Biochemist: The target is heme oxygenase from Flavobacterium: MSVENLKTDEVGSITFLNNLKAKTSEPHKQLEALPISMSIIAPTITVEEYALYLSLMHDVVQNLENDIYPILQEEIADLDERKKAQQILSDLKVAGSEKKQTVSPFKNASEMSVAFAMGIMYVVEGSTLGGRFILKNVQKNLGYNEEKGASYFSGYGNKTGSFWKKYLNSLTEFESKTNSHEEIIAGADYAFRVIGKHLSENSTL

The starting design is a 78-residue minibinder: FDVEEVKRLVDEAFEEYKKLPFDYDIYEAVVELDDEFLSLEDWKNGGAAEDPEYRRQLERGFAKLKRRTEATIRYLRQ

The two are predicted to dock like this:
């Protein structure tokens, strides 16, 4: 296979990613429209709202690292570099909170296919881009920064974009080899809806 | 060059994007501006400005980022 033949696979990958975005757009918008989601990008953000959001996202991220990452270890080489749950715990301490109990919003991980888990990972890794907006908001309005109070939302620092692109490359290569776009889309849809439900049901001040 | 000016421009791009409907591709582009700024800043603070060749590369990098960021802001304002 020549280098020119890889361009056909690249067109298929672009079509897949566009489908993934389009078919998960509605639950994504619903998640972003939740009052708690809106509070963390508002100039009126409080430490209490920030700590609540971090606490709920810790459940999501820790569940992912404990139960979903093992499903993905053959397909994603850099999972250890993508662990972020401890950063959330560190940020919570700065915000004056302690996380005592963790729940797992994603259910039945042992029954998930690799493709479905790749879709869940897409959602959580994609959130590192939106996290940069949250970072700038909490820096401006709460005085936190990457070293104190906002290490989680700094994502991978100046490597956030490249880590996202590396994940998308792994995702598209996996889909191309396995023809698993439907299952990947289902996993991403599931992740948006589960995270949205978790945030909406537990966002009491 | 003027690191604070480039930082302000990148922050302005974030503020302009916040005025627009959600779009993943635009999110990615705006975050990449900030990633590039942070990379150039780290390189400068790590001593690259003391080597004449790396200093010239830093100056070109900040100038290029400034132009990209200004173009992005103009695009977002349309």
């Amino acid at each position: 296979m020549s280098v020119e033949n890889l361009k056909t696979d690249e067109v298929g990958s672009i079509t897949f990613l566009n489908n993934l975005k389009a078919k998960t757009s509605e639950p994504h918008k619903q998640l972003e429209a939740l009052p708690i989601s809106m509070s963390i990008i508002a100039p009126t953000i409080t430490v209490e709202e920030y700590a609540l959001y971090l606490s709920l996202m810790h459940d999501v991220v820790q569940n992912l690292e404990n139960d979903i990452y093992p499903i993905l270890q053959e397909e994603i080489a850099d999972l250890d570099e993508r662990k972020k749950a401890q950063q959330i715990l560190s940020d919570l301490k700065v915000a004056g909170s302690e996380k005592k109990q963790t729940v797992s919003p994603f259910k039945n991980a042992s029954e998930m296919s690799v493709a479905f888990a790749m879709g869940i990972m897409y959602v959580v890794e994609g959130s590192t881009l939106g996290g940069r907006f949250i970072l700038k908001n909490v820096q401006k309005n709460l005085g936190y920064n990457e070293e104190k109070g906002a290490s989680y939302f700094s994502g991978y620092g100046n490597k956030t974009g490249s880590f996202w692109k590396k994940y998308l490359n792994s995702l598209t290569e996996f889909e191309s080899k396995t023809n698993s776009h439907e299952e990947i889309i289902a996993g991403a849809d599931y992740a948006f809806r589960v995270i949205g439900k978790h945030l909406s049901e537990n966002s009491t001040l | 060059f003027d690191v604070e000016e480039v930082k302000r421009l990148v922050d302005e791009a974030f503020e302009e994007y916040k005025k627009l409907p959600f779009d993943y591709d635009i999110y990615e582009a705006v975050v990449e501006l900030d990633d590039e700024f942070l990379s150039l800043e780290d390189w400068k603070n790590g001593g690259a400005a003391e080597d004449p060749e790396y200093r010239r590369q830093l100056e070109r990098g900040f100038a290029k980022l400034k132009r990209r960021t200004e173009a992005t802001i103009r695009y977002l304002r349309q």

Where does it sit?

Structural biologist: Its first two helices and their connecting loop cover a mostly helical site. There the target offers nonpolar surface at Leu129, Phe133 and Trp164, and positive charges at Lys21, Arg132, Lys136 and Lys165. All structures and binding effects here are computed, with no experimental test.

Biochemist: Binder Asp42, in helix 2, grazes target Asn158. Does D42L compromise recognition?

Structural biologist: Yes, predicted recognition suffers badly, and no reliable pose emerges. Such a marginal contact hardly explains that, though leucine may suit an exposed position poorly. The starting design remains our template, the best so far, on which each candidate is built.

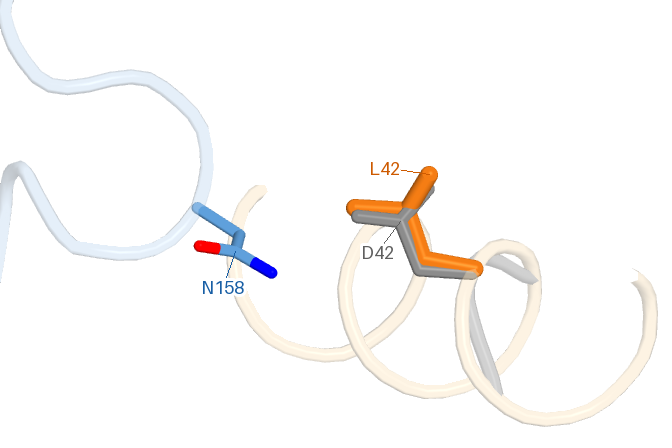
D42L near target Asn158, with the old side chain gray, the new one orange and target residues blue. In every panel, a dashed line is a polar contact in that particular model; the description keeps to bonds found in a majority of the models.

Biochemist: Binder Tyr24, in helix 2, rests against target His28. Does binding go down after Y24L?

Structural biologist: No, predicted binding goes up. Leucine lies against target Lys21, and its smaller nonpolar side chain may fit more easily. Y24L joins the template.

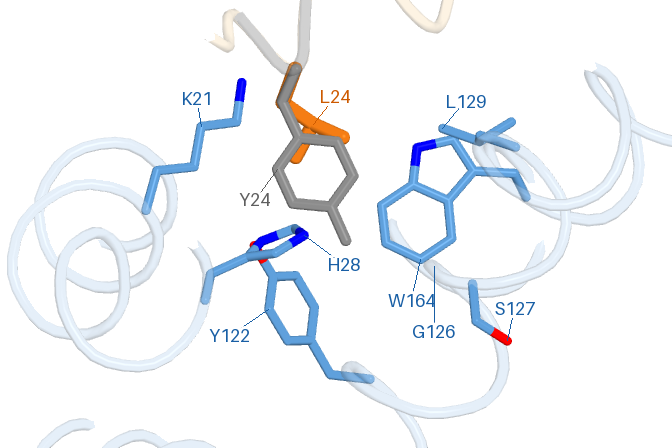
Y24L among target residues including Lys21, His28, Tyr122 and Trp164.

Biochemist: Phe22, in the binder's loop, also meets target His28. Explain what F22P does.

Structural biologist: It impairs modelled binding. The binder docks differently, with proline against target Met38. Proline restricts the backbone, which may redirect the loop in this template. Phe22 stays.

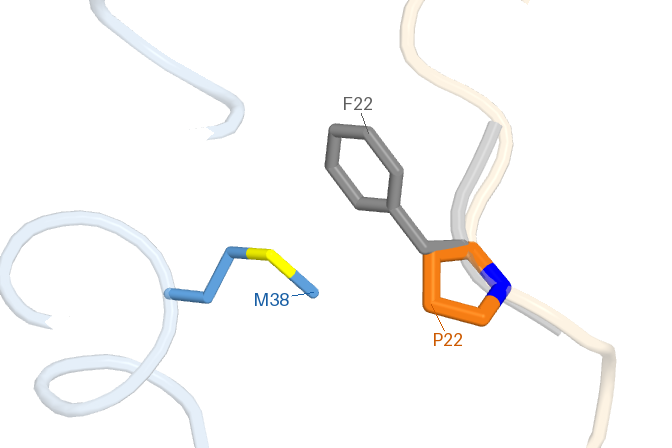
F22P beside target Met38.

Biochemist: Binder Leu38, in helix 2, leans on target Asn158. Does L38E strengthen the hold?

Structural biologist: No, predicted binding gets far weaker, with no convincing pose. A charge may be costly where leucine covered the target's loop, so leucine stays.

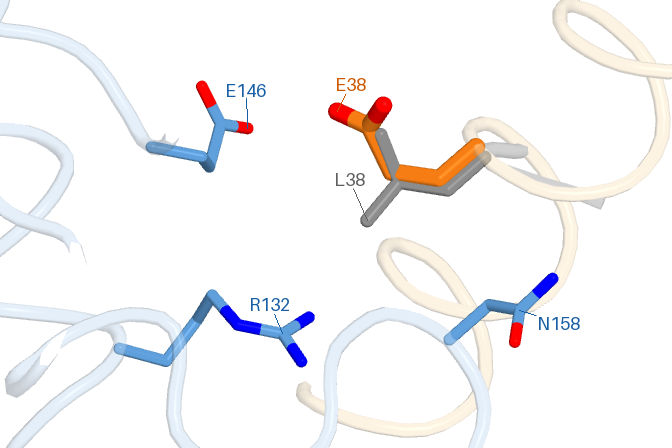
L38E with target Arg132, Glu146 and Asn158.

Biochemist: Binder Glu28, in helix 2, lies against target Trp164 and hydrogen-bonds to it. Does E28Y weaken binding?

Structural biologist: Yes, severely in the prediction, which leaves the pose uncertain. The bulky ring probably cannot reproduce glutamate's polar fit. We keep glutamate.

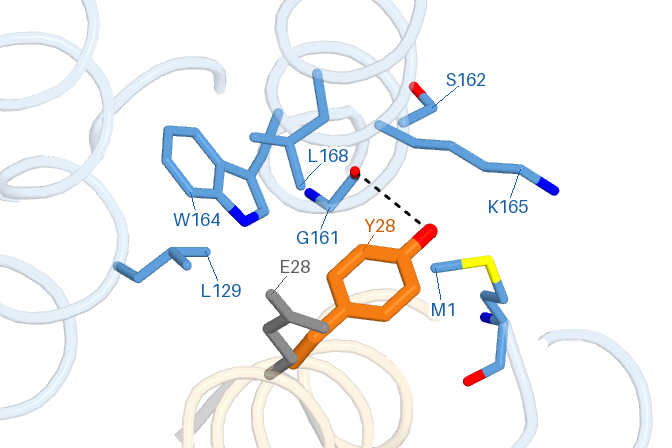
E28Y among target residues including Leu129, Trp164 and Lys165.

Biochemist: Binder Asp25, in helix 2, forms a salt bridge with target Lys21. What happens to affinity with D25Y?

Structural biologist: Predicted affinity falls. Tyrosine only brushes target Leu17, Asn18 and Lys21. Binder Tyr27 gains a hydrogen bond to the backbone of target Gly130, apparently too little to repay the lost charge pair. Asp25 stays.

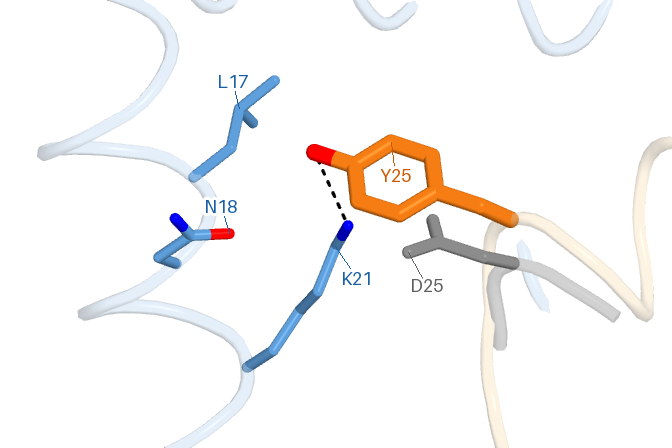
D25Y with target Leu17, Asn18 and Lys21.

Biochemist: Binder Tyr54, in helix 3, has no lasting target contact. Does Y54K compromise recognition?

Structural biologist: No, predicted recognition improves. Lysine makes no lasting contact either, so the interface doesn't explain the gain. Y54K enters the template.

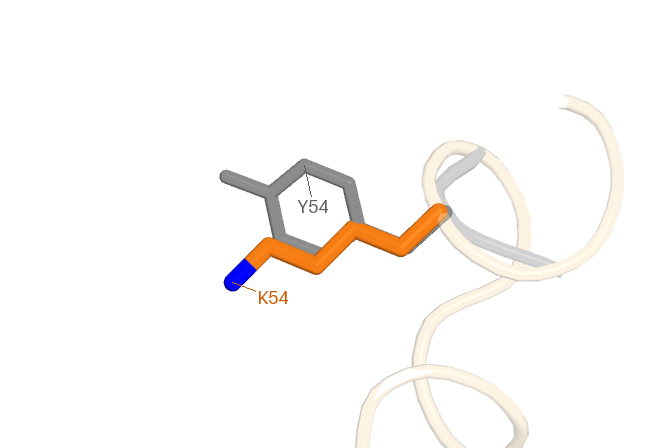
Y54K, with no target residue close enough to draw.

Biochemist: Binder Asp11, in helix 1, pairs with target Lys136. Binder Asp35, in helix 2, pairs with target Arg132, touches Asn158 and hydrogen-bonds to the Gly161 backbone. Does binding drop with D11Y and D35N together?

Structural biologist: Yes, computed binding drops, and the pose shifts. Tyr11 lies on target Phe133 and Lys136, while Asn35 merely skims target Leu129, Gly161 and Trp164. Binder Phe14 trades target Arg132 and Lys136 for Ile41. Losing the salt bridges probably hurts, but neither replacement can be blamed alone. Neither is kept.

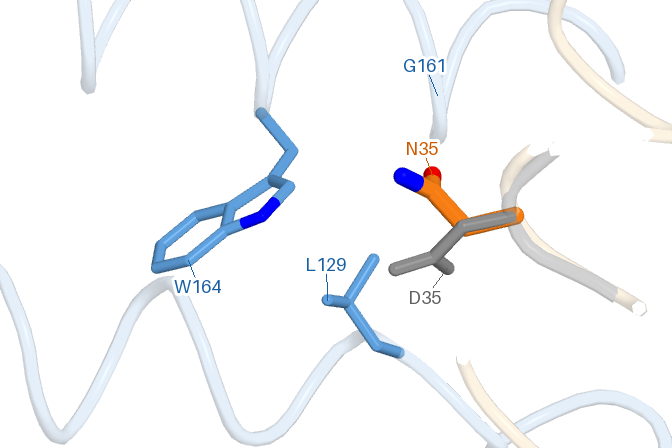
D35N with target Leu129, Gly161 and Trp164.

Biochemist: Binder Phe22 still touches target His28, and binder Asp42 grazes target Asn158. Explain what F22P with D42K does.

Structural biologist: The pair enhances predicted binding. Pro22 nestles against target His28, Lys29 and Glu32, while Lys42 has no persistent contact. Binder Asp23 gains a salt bridge with target Lys21, and binder Leu24 moves from that lysine to target His28. Proline alone hurt earlier, so its effect seems to depend on Lys42, Lys54 or both. Both replacements join the template.

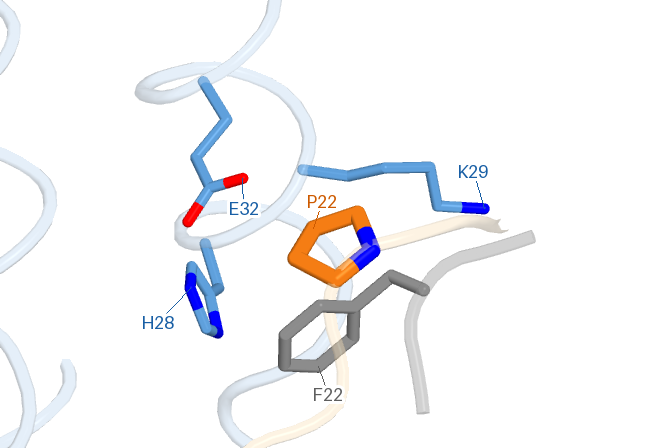
F22P with target His28, Lys29 and Glu32.

Biochemist: Binder Asp35 now engages target Arg132, Asn158 and the backbone of Thr160 and Gly161. Does D35P strengthen the hold?

Structural biologist: No, modelled binding gets far weaker, without a dependable pose. Proline removes the carboxylate and probably distorts helix 2. Aspartate stays.

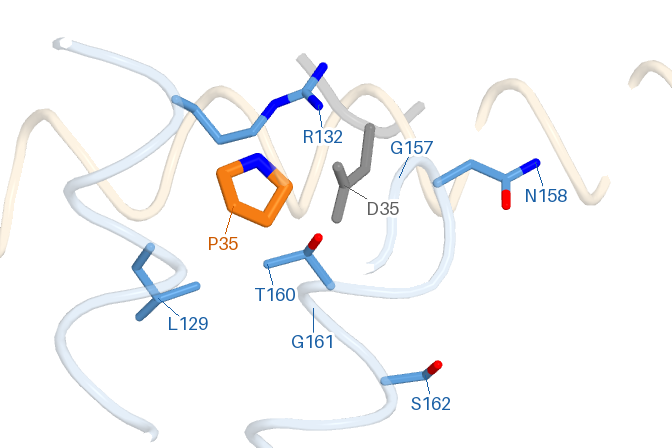
D35P among target residues including Arg132, Asn158, Thr160 and Gly161.

Biochemist: Binder Phe14, in helix 1, sits against target Arg132, Phe133 and Lys136. Does F14Y weaken binding?

Structural biologist: Yes, it is predicted to. Tyrosine keeps the same partners, so the contacts give no clear reason; perhaps its hydroxyl is costly to bury. We keep phenylalanine.

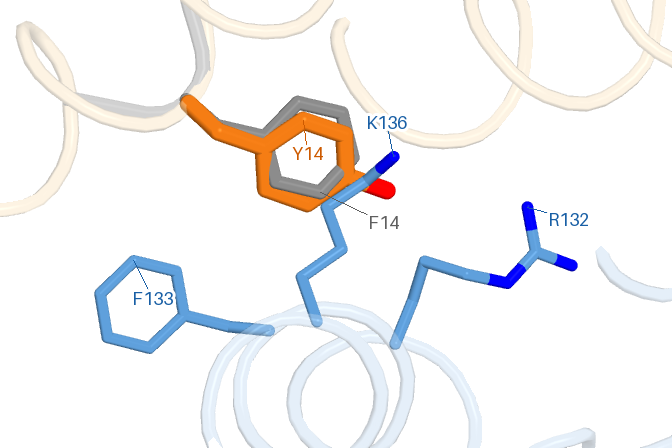
F14Y with target Arg132, Phe133 and Lys136.

Biochemist: Binder Val31, in helix 2, fits against target Leu129, Arg132 and Thr160. What happens to affinity with V31W?

Structural biologist: Expected affinity falls sharply, and no trustworthy pose remains. Tryptophan is probably too large for this space, so valine stays.

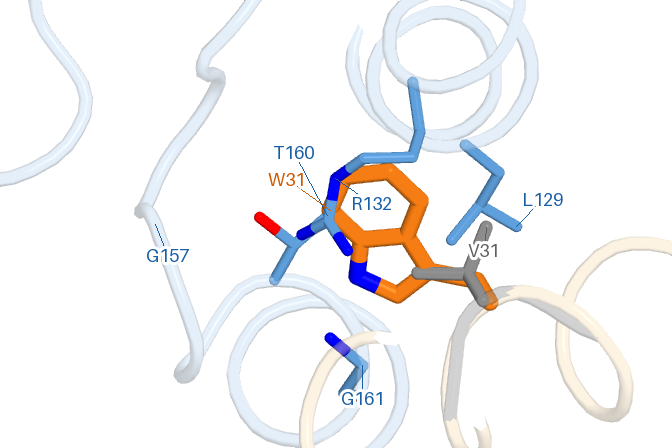
V31W among target residues including Leu129, Arg132 and Thr160.

Biochemist: Binder Lys18, in helix 1, touches target Phe133, and binder Asp34, in helix 2, pairs with target Arg132 and Lys136. Do K18Q and D34W together compromise recognition?

Structural biologist: Yes, predicted recognition is heavily compromised, with the pose unresolved. Swapping salt bridges for a bulky ring is a plausible cause, although K18Q may contribute. The template is unchanged.

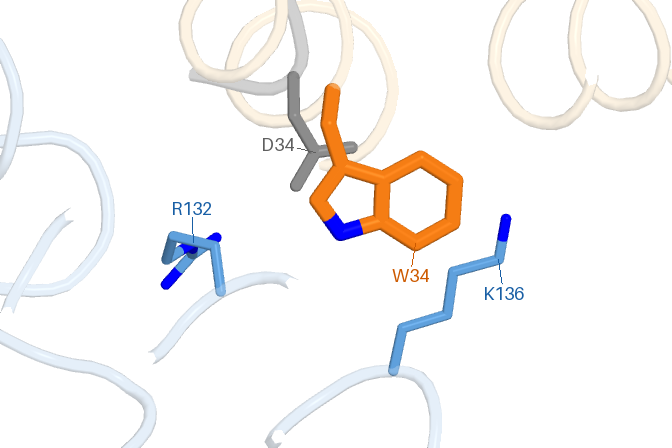
D34W with target Arg132 and Lys136.

Biochemist: Binder Lys18 rests on target Phe133, and Asp23 in the binder's loop pairs with target Lys21. Does binding go down after K18E with D23A?

Structural biologist: Yes, predicted binding goes far down. Glu18 still touches target Phe133, but Ala23 has no steady partner, and binder Pro22 loses its contacts. The salt bridge may anchor the loop, though this candidate cannot separate that from the charge reversal at 18. Both replacements are dropped.

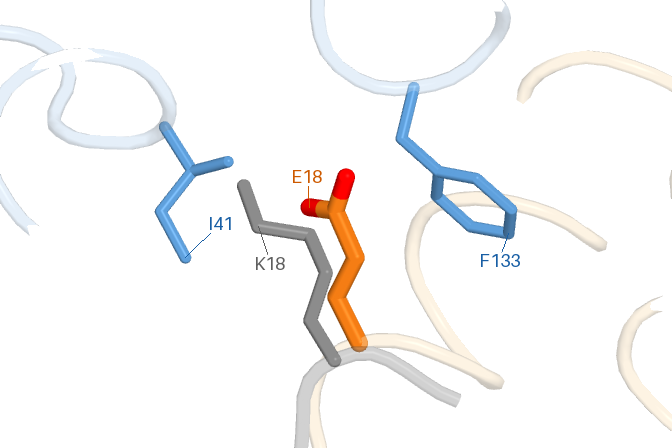
K18E with target Ile41 and Phe133.

Biochemist: Binder Tyr17, in helix 1, also lies on target Phe133. Explain what Y17A does.

Structural biologist: It enhances modelled binding. Alanine still touches target Phe133, and binder Val30 now reaches that ring too, suggesting that less bulk lets the helices settle around it. Y17A joins the template.

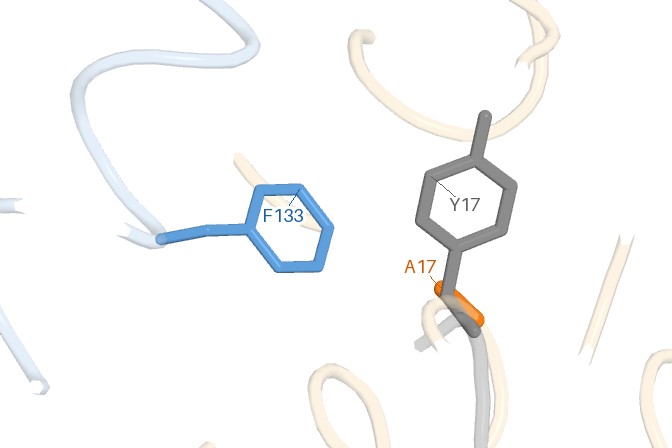
Y17A beside target Phe133.

Biochemist: Binder Ser39, in helix 2, hydrogen-bonds to target Asn158. Does S39D strengthen the hold?

Structural biologist: No, predicted binding stays roughly where it was. Aspartate keeps the hydrogen bond and, along with binder Leu38, rests against target Asn158. Either small polar residue seems adequate, and serine stays.

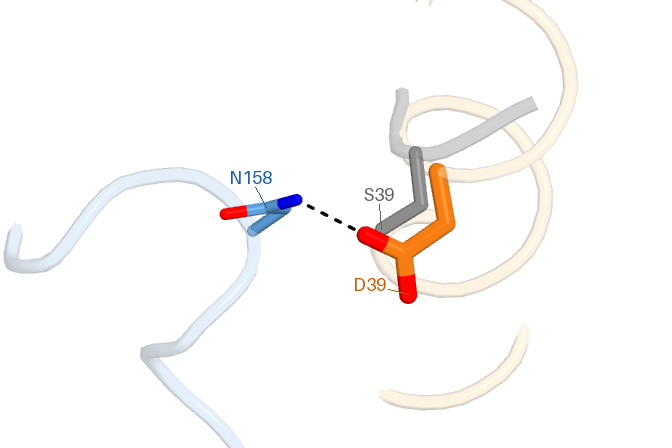
S39D beside target Asn158.

Biochemist: Which design is best overall?

Structural biologist: The one carrying Y17A, F22P, Y24L, D42K and Y54K, predicted to bind far better than the start, in a confidently modelled complex: FDVEEVKRLVDEAFEEAKKLPPDLDIYEAVVELDDEFLSLEKWKNGGAAEDPEKRRQLERGFAKLKRRTEATIRYLRQ

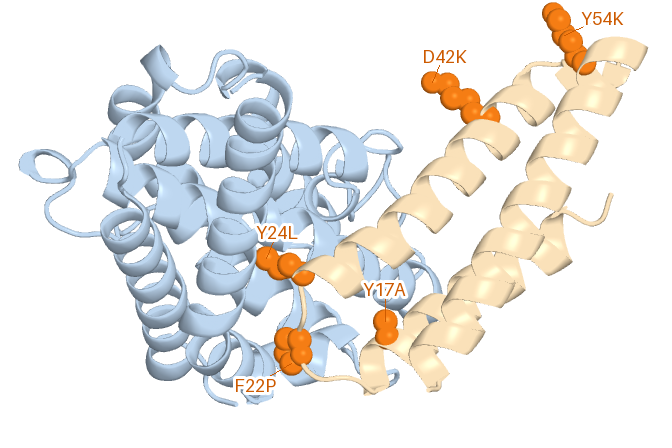
The final complex, with the target pale blue, the binder pale orange and side chains that differ from the start as orange spheres.

Biochemist: What does this target want from a binder?

Structural biologist: The predictions favor acidic side chains facing its positive charges. Binder Asp23 and Asp25 meet target Lys21, binder Glu28 and Glu32 meet target Lys165, and binder Asp11, Asp34 and Asp35 between them cover target Arg132 and Lys136. Asp35 also hydrogen-bonds to the target's backbone.

Between those charges, they favor closely fitted packing: binder Phe14, Ala17, Tyr27 and Val30 around target Phe133, compact Val31 against target Leu129, and Leu24 by target His28 and Trp164. Elsewhere on the binder, they favor leucine at 38, a small polar residue at 39, and proline at 22 when accompanied by Lys42 and Lys54.

They disfavor trading the binder's interface acids for aromatic rings, adding a hydroxyl at 14, or placing tryptophan at 31, proline at 35, glutamate at 38 or leucine at 42.